# Side-chain swaps in a nanobody against the flagellar chaperone FliS

The nanobody covered a helical surface of FliS, a flagellar export chaperone from Gammaproteobacteria. Leucine, isoleucine and aromatic side chains gave this surface a hydrophobic character, interrupted by an asparagine, a threonine and several glutamates. All structures here were generated by computer, and all effects on binding were predicted from them rather than measured.

Target sequence: MRRAIKMYNHMNAQTQLTDASPHKVIQLLMAGAIDRLIKVSAMMENGSGNYHDTLANAIDIILALNSALDMEKGGEISENLNALYDYMQLQLVQANIEKDHKKVDEVVELIKTIKDGWDQISDQV

Starting nanobody: QLQLVESGGGLVQAGGSMRLSCAASRNVVAYVVGWHRQAPGKQRELVAKILVTKTKYADSVKGRFTISRDNTKNTVYLQMNSLKVEDTAVYYCAARGVLSEVGYWGQGTQVTVSS

Residues are numbered sequentially along each chain, without an antibody scheme. In the starting nanobody's CDR1 loop, V29 lay against target Y87 and L110, A30 against L84 and T113, and Y31 against T113. In CDR2, L51 and V52 together covered target N80, L84 and Y87, while K49 formed a salt bridge with target E76 and K54 reached E79 and A83. In CDR3, V98 met target N80, L81 and L84, and L99 rested on G117, W118 and I121. Each step was made from the best design so far and compared with it.

## 1. Y31E+V32T+L99I

The modelled interaction got weaker with Y31E+V32T+L99I. Before the swaps, Y31 had contacted target T113, V32 had grazed N80, and L99 had occupied the patch around W118. The variant could not be placed reliably, so neither its contacts nor the responsible swap could be identified.

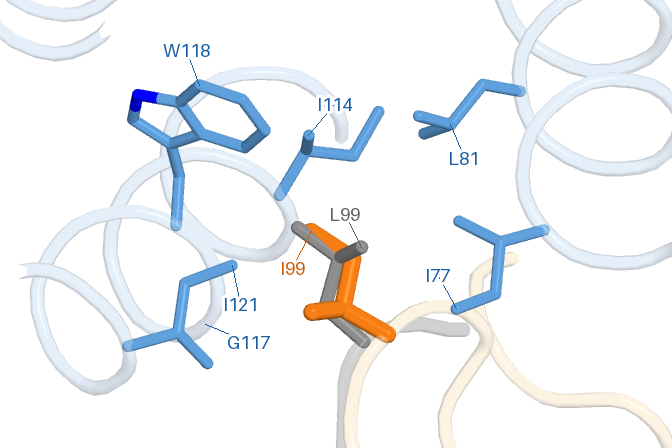
L99I is shown near target L81, I114, W118 and I121, with the old side chain gray, the new one orange and target residues blue. Only one of the repeated predictions is pictured each time, with dashes for its possible hydrogen bonds; the text goes by what most predictions agree on, which may be fewer bonds.

## 2. A30W

A30W was disfavored by the calculation. The alanine's methyl group had sat against target L84 and T113, and no dependable binding geometry emerged with tryptophan. The bulky indole probably needed more room than this part of CDR1 had.

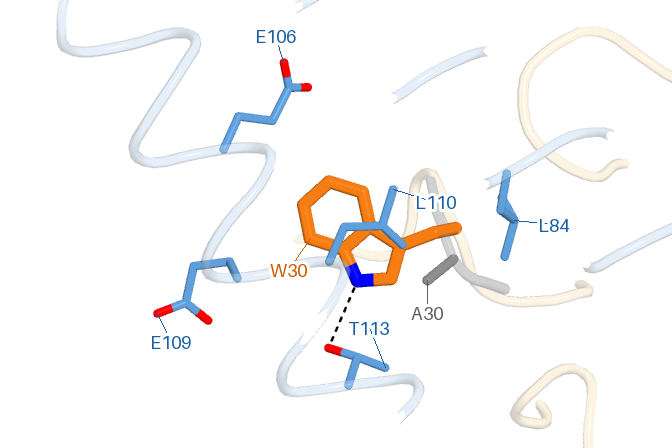
A30W is shown with target L84, E106, E109, L110 and T113.

## 3. V29L+V52A+L99N

Predicted affinity fell sharply with V29L+V52A+L99N. The swaps enlarged the side chain facing target Y87 and L110, shortened the one on L84 and Y87, and replaced the leucine on W118 with a polar amide. Lost hydrophobic contact was a plausible cause, but the variant's placement was uncertain and the effects could not be separated.

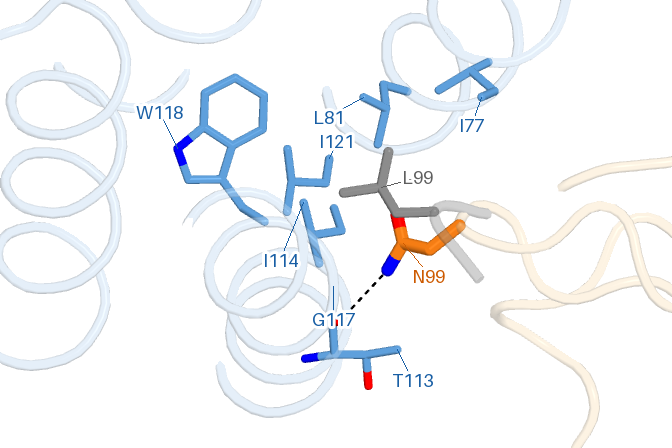
L99N is shown among target residues including L81, I114, G117 and W118.

## 4. N27L+L51E+L99H

N27L+L51E+L99H was predicted to be severely damaging. N27 had only brushed target E106 and L110, whereas L51 had lain on N80 and L84, and L99 on the W118 patch. A negative charge near an already acidic helix, or a polar ring on that patch, could have been costly, although no trustworthy complex was available to show it.

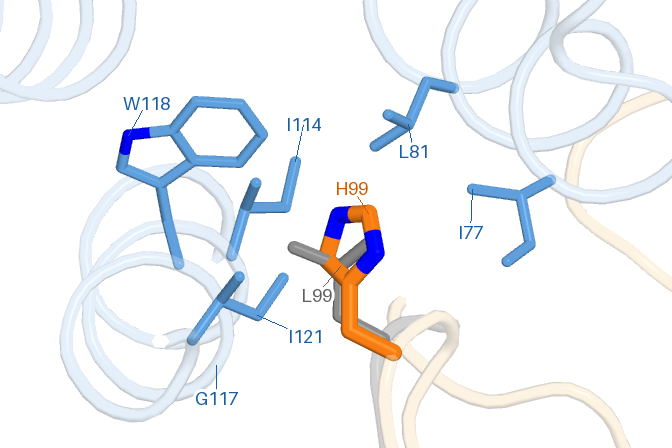
L99H, with the variant laid onto the earlier design's pose, is shown near target L81, I114 and W118.

## 5. L51H+V52I+K54T

L51H+V52I+K54T was predicted to be tolerated, with essentially no change, and the starting design was retained. H51 kept the contacts with target N80 and L84 and added a hydrogen bond to N80, while I52 extended to A83. However, T54 gave up the lysine's hydrogen bond to the target E79 backbone and its contact with A83, and binder A30 lost target L84. These gains and losses may have cancelled.

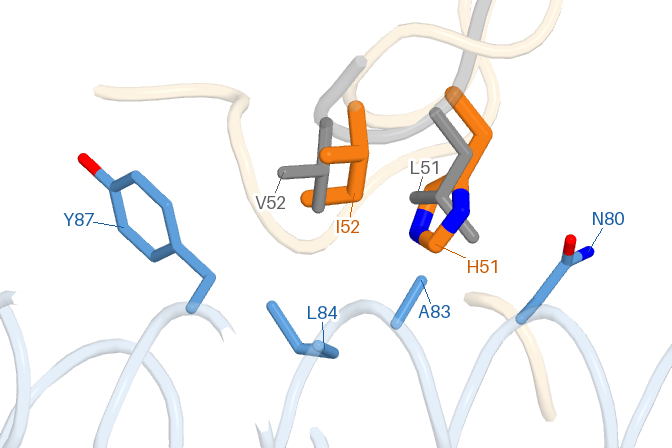
V52I and L51H are shown with target N80, A83, L84 and Y87.

## 6. A30L+Y31V+V52I

The calculation strongly disfavored A30L+Y31V+V52I. The original residues had covered target L84, Y87 and T113, and the variant found no convincing position. Because V52I had been part of the tolerated combination in step 5, the CDR1 swaps were the likelier cause, perhaps through crowding at position 30 or loss of the ring at 31.

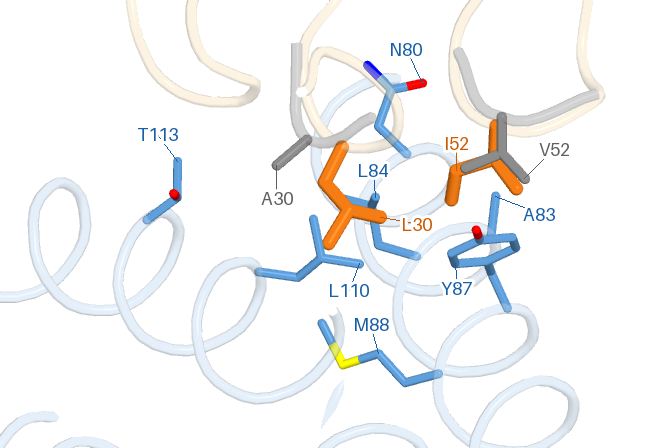
A30L and V52I, with the variant laid onto the earlier design's pose, are shown near target L84, Y87 and T113.

## 7. L51T

L51T made the modelled interaction stronger and was carried forward. Leucine had pressed against target N80 and L84, whereas threonine only skimmed N80. Binder K54 also lost its contact with target A83, as did binder L99 with target I121. These losses did not explain the gain, although a smaller, polar residue may have let CDR2 settle more comfortably beside the target's asparagine.

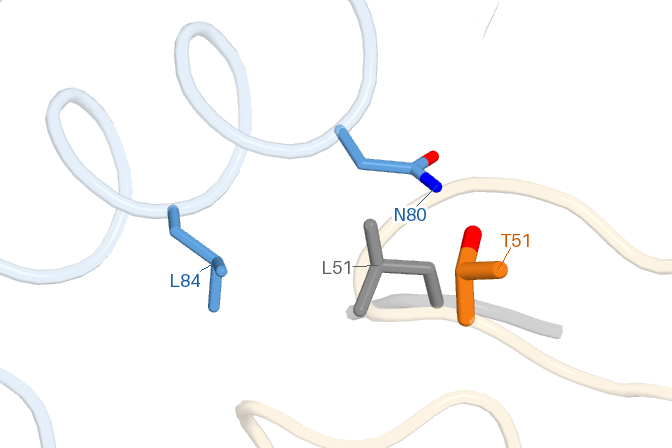
L51T is shown with target N80 and L84.

## 8. K54Y

K54Y was predicted to be harmful. In the best design so far, now carrying T51, K54 formed a salt bridge with target E79. Tyrosine replaced it with a hydrogen bond to target E76, and this neutral contact apparently did not make up for the charge pair on an acidic stretch of helix.

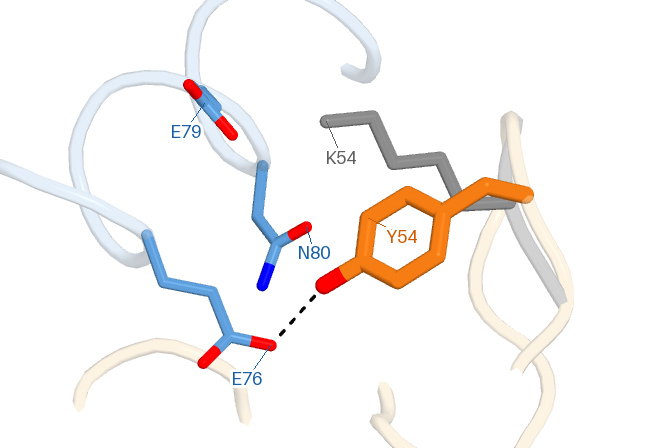
K54Y is shown with target E76, E79 and N80.

## 9. Y31Q

With Y31Q, the modelled interaction got much weaker. Tyrosine had leaned on target T113, and the glutamine variant had no well-defined bound arrangement. This single swap suggested that a broad, rigid ring supplied a fit, or support for the loop, that a flexible amide could not.

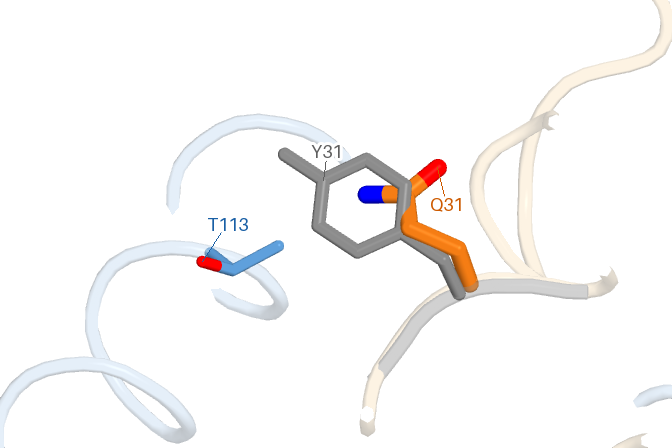
Y31Q is shown beside target T113.

## 10. Y31A+T51V+L99T

Y31A+T51V+L99T caused a large fall in predicted affinity. It removed the ring on target T113 and the hydroxyl near N80, and shortened binder L99, which by then contacted target L81, I114, G117 and W118. The new contacts could not be established. Step 9 made the loss of tyrosine a likely contributor, without clearing the other swaps.

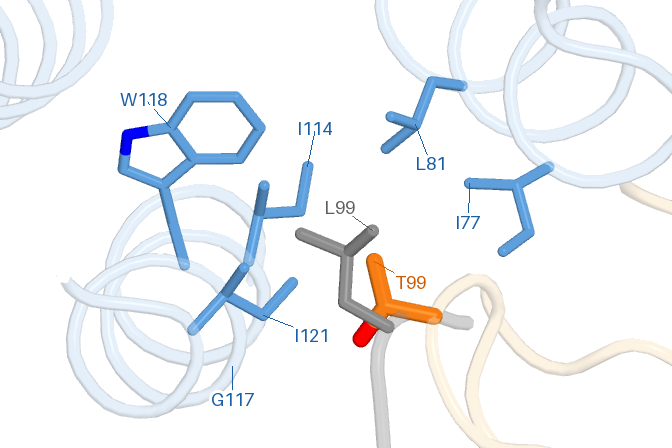
L99T is shown with target I77, L81, I114, G117, W118 and I121.

## 11. V29R+T51L+L99I

The calculation disfavored V29R+T51L+L99I. R29 made only glancing contact with target E106 and L110, in place of valine's close fit against Y87 and L110. L51 returned to target N80 and L84, and I99 met G117, W118 and I121 but no longer L81 or I114.

Elsewhere, binder R96 gained a salt bridge with target E76, but CDR1 loosened: N27 lost a hydrogen bond to target E106, A30 left L84, and Y31 left T113. That loosening may have outweighed the gains, but it could not be traced to one swap.

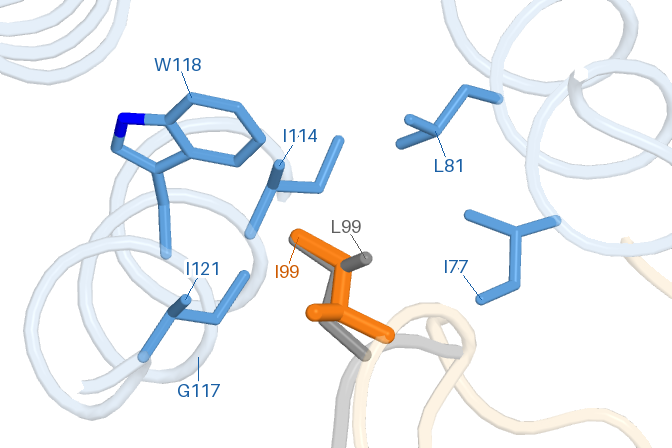
L99I is shown near target L81, I114, G117, W118 and I121.

## 12. V52Q

V52Q was predicted to be advantageous and joined L51T in the best design so far. Valine had contacted target A83, L84 and Y87, whereas glutamine lay along N80 and L84. Binder T51 and T53 both gained hydrogen bonds to target N80, although binder V98 lost contact with it. The benefit may therefore have come through neighboring residues pairing better with the asparagine.

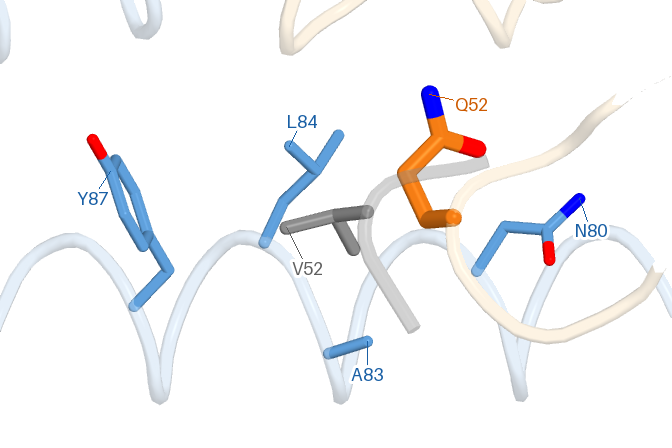
V52Q is shown with target N80, A83, L84 and Y87.

## 13. T51L

The reversal T51L was predicted to be very harmful. Leucine regained its contacts with target N80 and L84 but forfeited threonine's hydrogen bond to N80. Binder Q52 shifted from target N80 to Y87, and V98 returned to N80. As in step 11, binder N27 lost its bond to target E106 and A30 lost L84, suggesting that leucine here disturbed the seating of CDR1 as well.

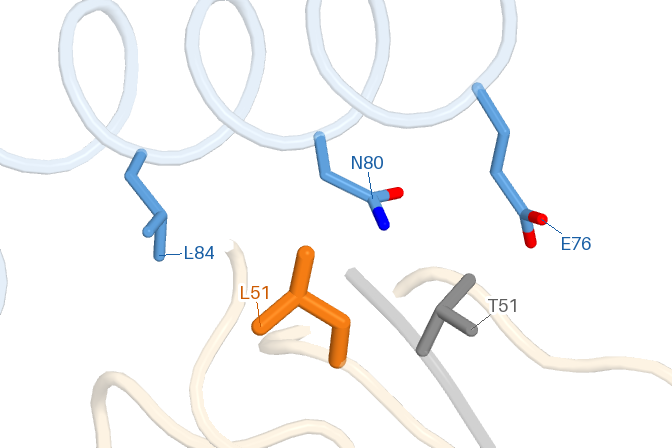
T51L is shown with target E76, N80 and L84.

## 14. Y31E

Predicted affinity fell steeply with Y31E alone. Once the tyrosine against target T113 was replaced, the nanobody again could not be positioned with confidence. Neutral glutamine had also been very damaging in the calculation, so the missing ring was a simpler explanation than the added charge.

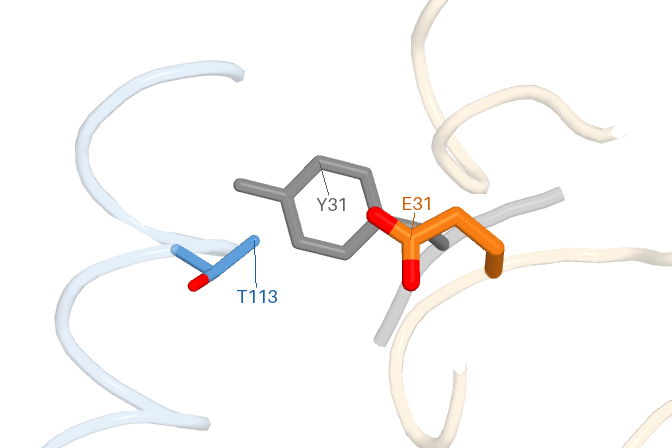
Y31E is shown beside target T113.

## 15. V29R+Q52V+G103L

Predicted affinity rose with V29R+Q52V+G103L, and all three swaps were kept. R29 preserved the contacts with target Y87 and L110, reached L84, hydrogen-bonded to Y87 and formed a salt bridge with E106. Arginine seemed suited to this mixed site, offering a hydrocarbon stem and a charged tip, although it had not achieved this fit in step 11.

V52 stayed against target N80 and L84 and made a backbone hydrogen bond with N80. L103, like the glycine before it, had no persistent target contact. Binder N27 gained a backbone hydrogen bond with target E109, R96 paired with E76, and V98 regained N80, while T53 lost its bond to N80. This step alone could not divide the credit among the swaps.

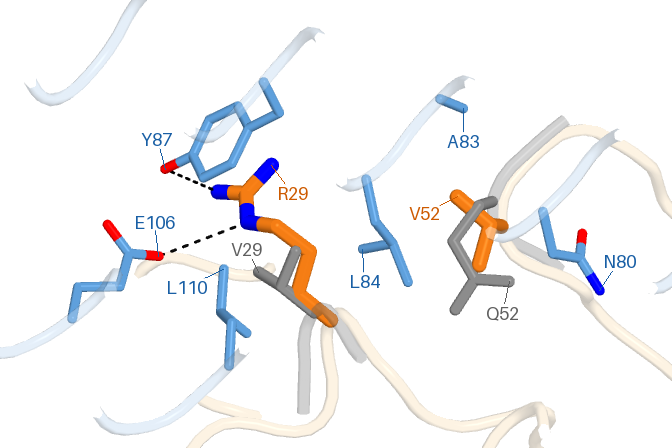
V29R and Q52V are shown with target N80, A83, L84, Y87, E106 and L110.

## 16. A30F

A30F was heavily disfavored by the calculation. Alanine had still fitted against target L84 and T113, and phenylalanine left the complex without a reliable arrangement. Together with A30W, this pointed to a space too tight for an aromatic ring.

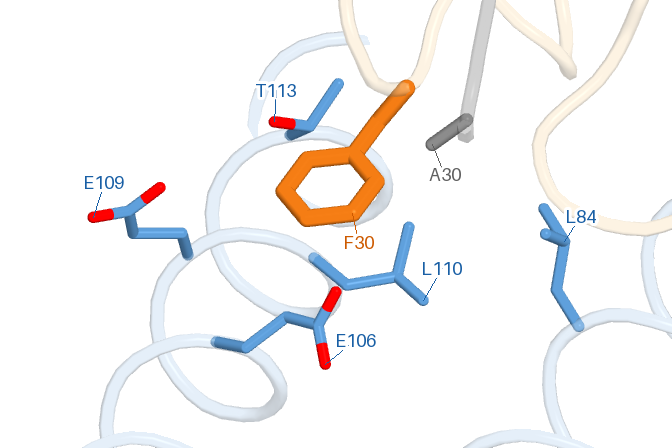
A30F is shown with target L84, E106, E109, L110 and T113.

## 17. R29S

R29S made the modelled interaction far weaker, so arginine stayed. Serine scarcely reached target L84 and L110 and lost the bonds to Y87 and E106. The salt bridge between binder R96 and target E76 also disappeared. This isolated swap supported an important role for arginine in this design, probably through both its reach and its charge.

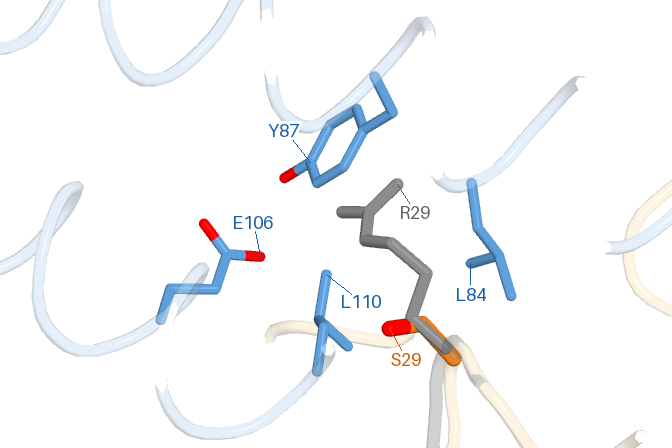
R29S is shown with target L84, Y87, E106 and L110.

## The final design and what FliS favored

The best design overall came from step 15 and differed from the start by V29R+L51T+G103L, position 52 having returned to valine. Its predicted interaction was far stronger than that of the starting nanobody, and its interface was modelled with confidence.

Final nanobody: QLQLVESGGGLVQAGGSMRLSCAASRNVRAYVVGWHRQAPGKQRELVAKITVTKTKYADSVKGRFTISRDNTKNTVYLQMNSLKVEDTAVYYCAARGVLSEVLYWGQGTQVTVSS

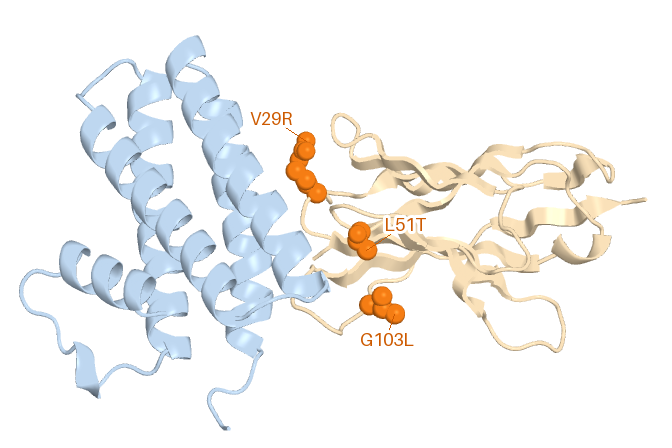
The final complex is shown with the target pale blue, the nanobody pale orange and the side chains that differ from the start as orange spheres.

In CDR1, the predictions favored a long, positive side chain at 29, provided it could lie across target L84, Y87 and L110 and reach E106. They also favored a small alanine at 30 and tyrosine at 31, both against target T113. In CDR2, threonine was preferred to leucine at 51, and lysine to tyrosine at 54, opposite target E79. Position 52 appeared more permissive, with valine and glutamine each present in an improved design.

In CDR3, V98 and L99 supplied hydrophobic contact and R96 paired with target E76. Every variant that replaced L99 was disfavored, but all carried other swaps, so the preference for leucine remained an inference. No separate benefit was established for binder L103.

Overall, the predictions favored closely fitted hydrophobic side chains, hydrogen bonding to target N80, and positive charges facing the target's glutamates. They argued against bulk at binder position 30, leucine at 51, and removal of the ring at 31 or the charges at 29 and 54.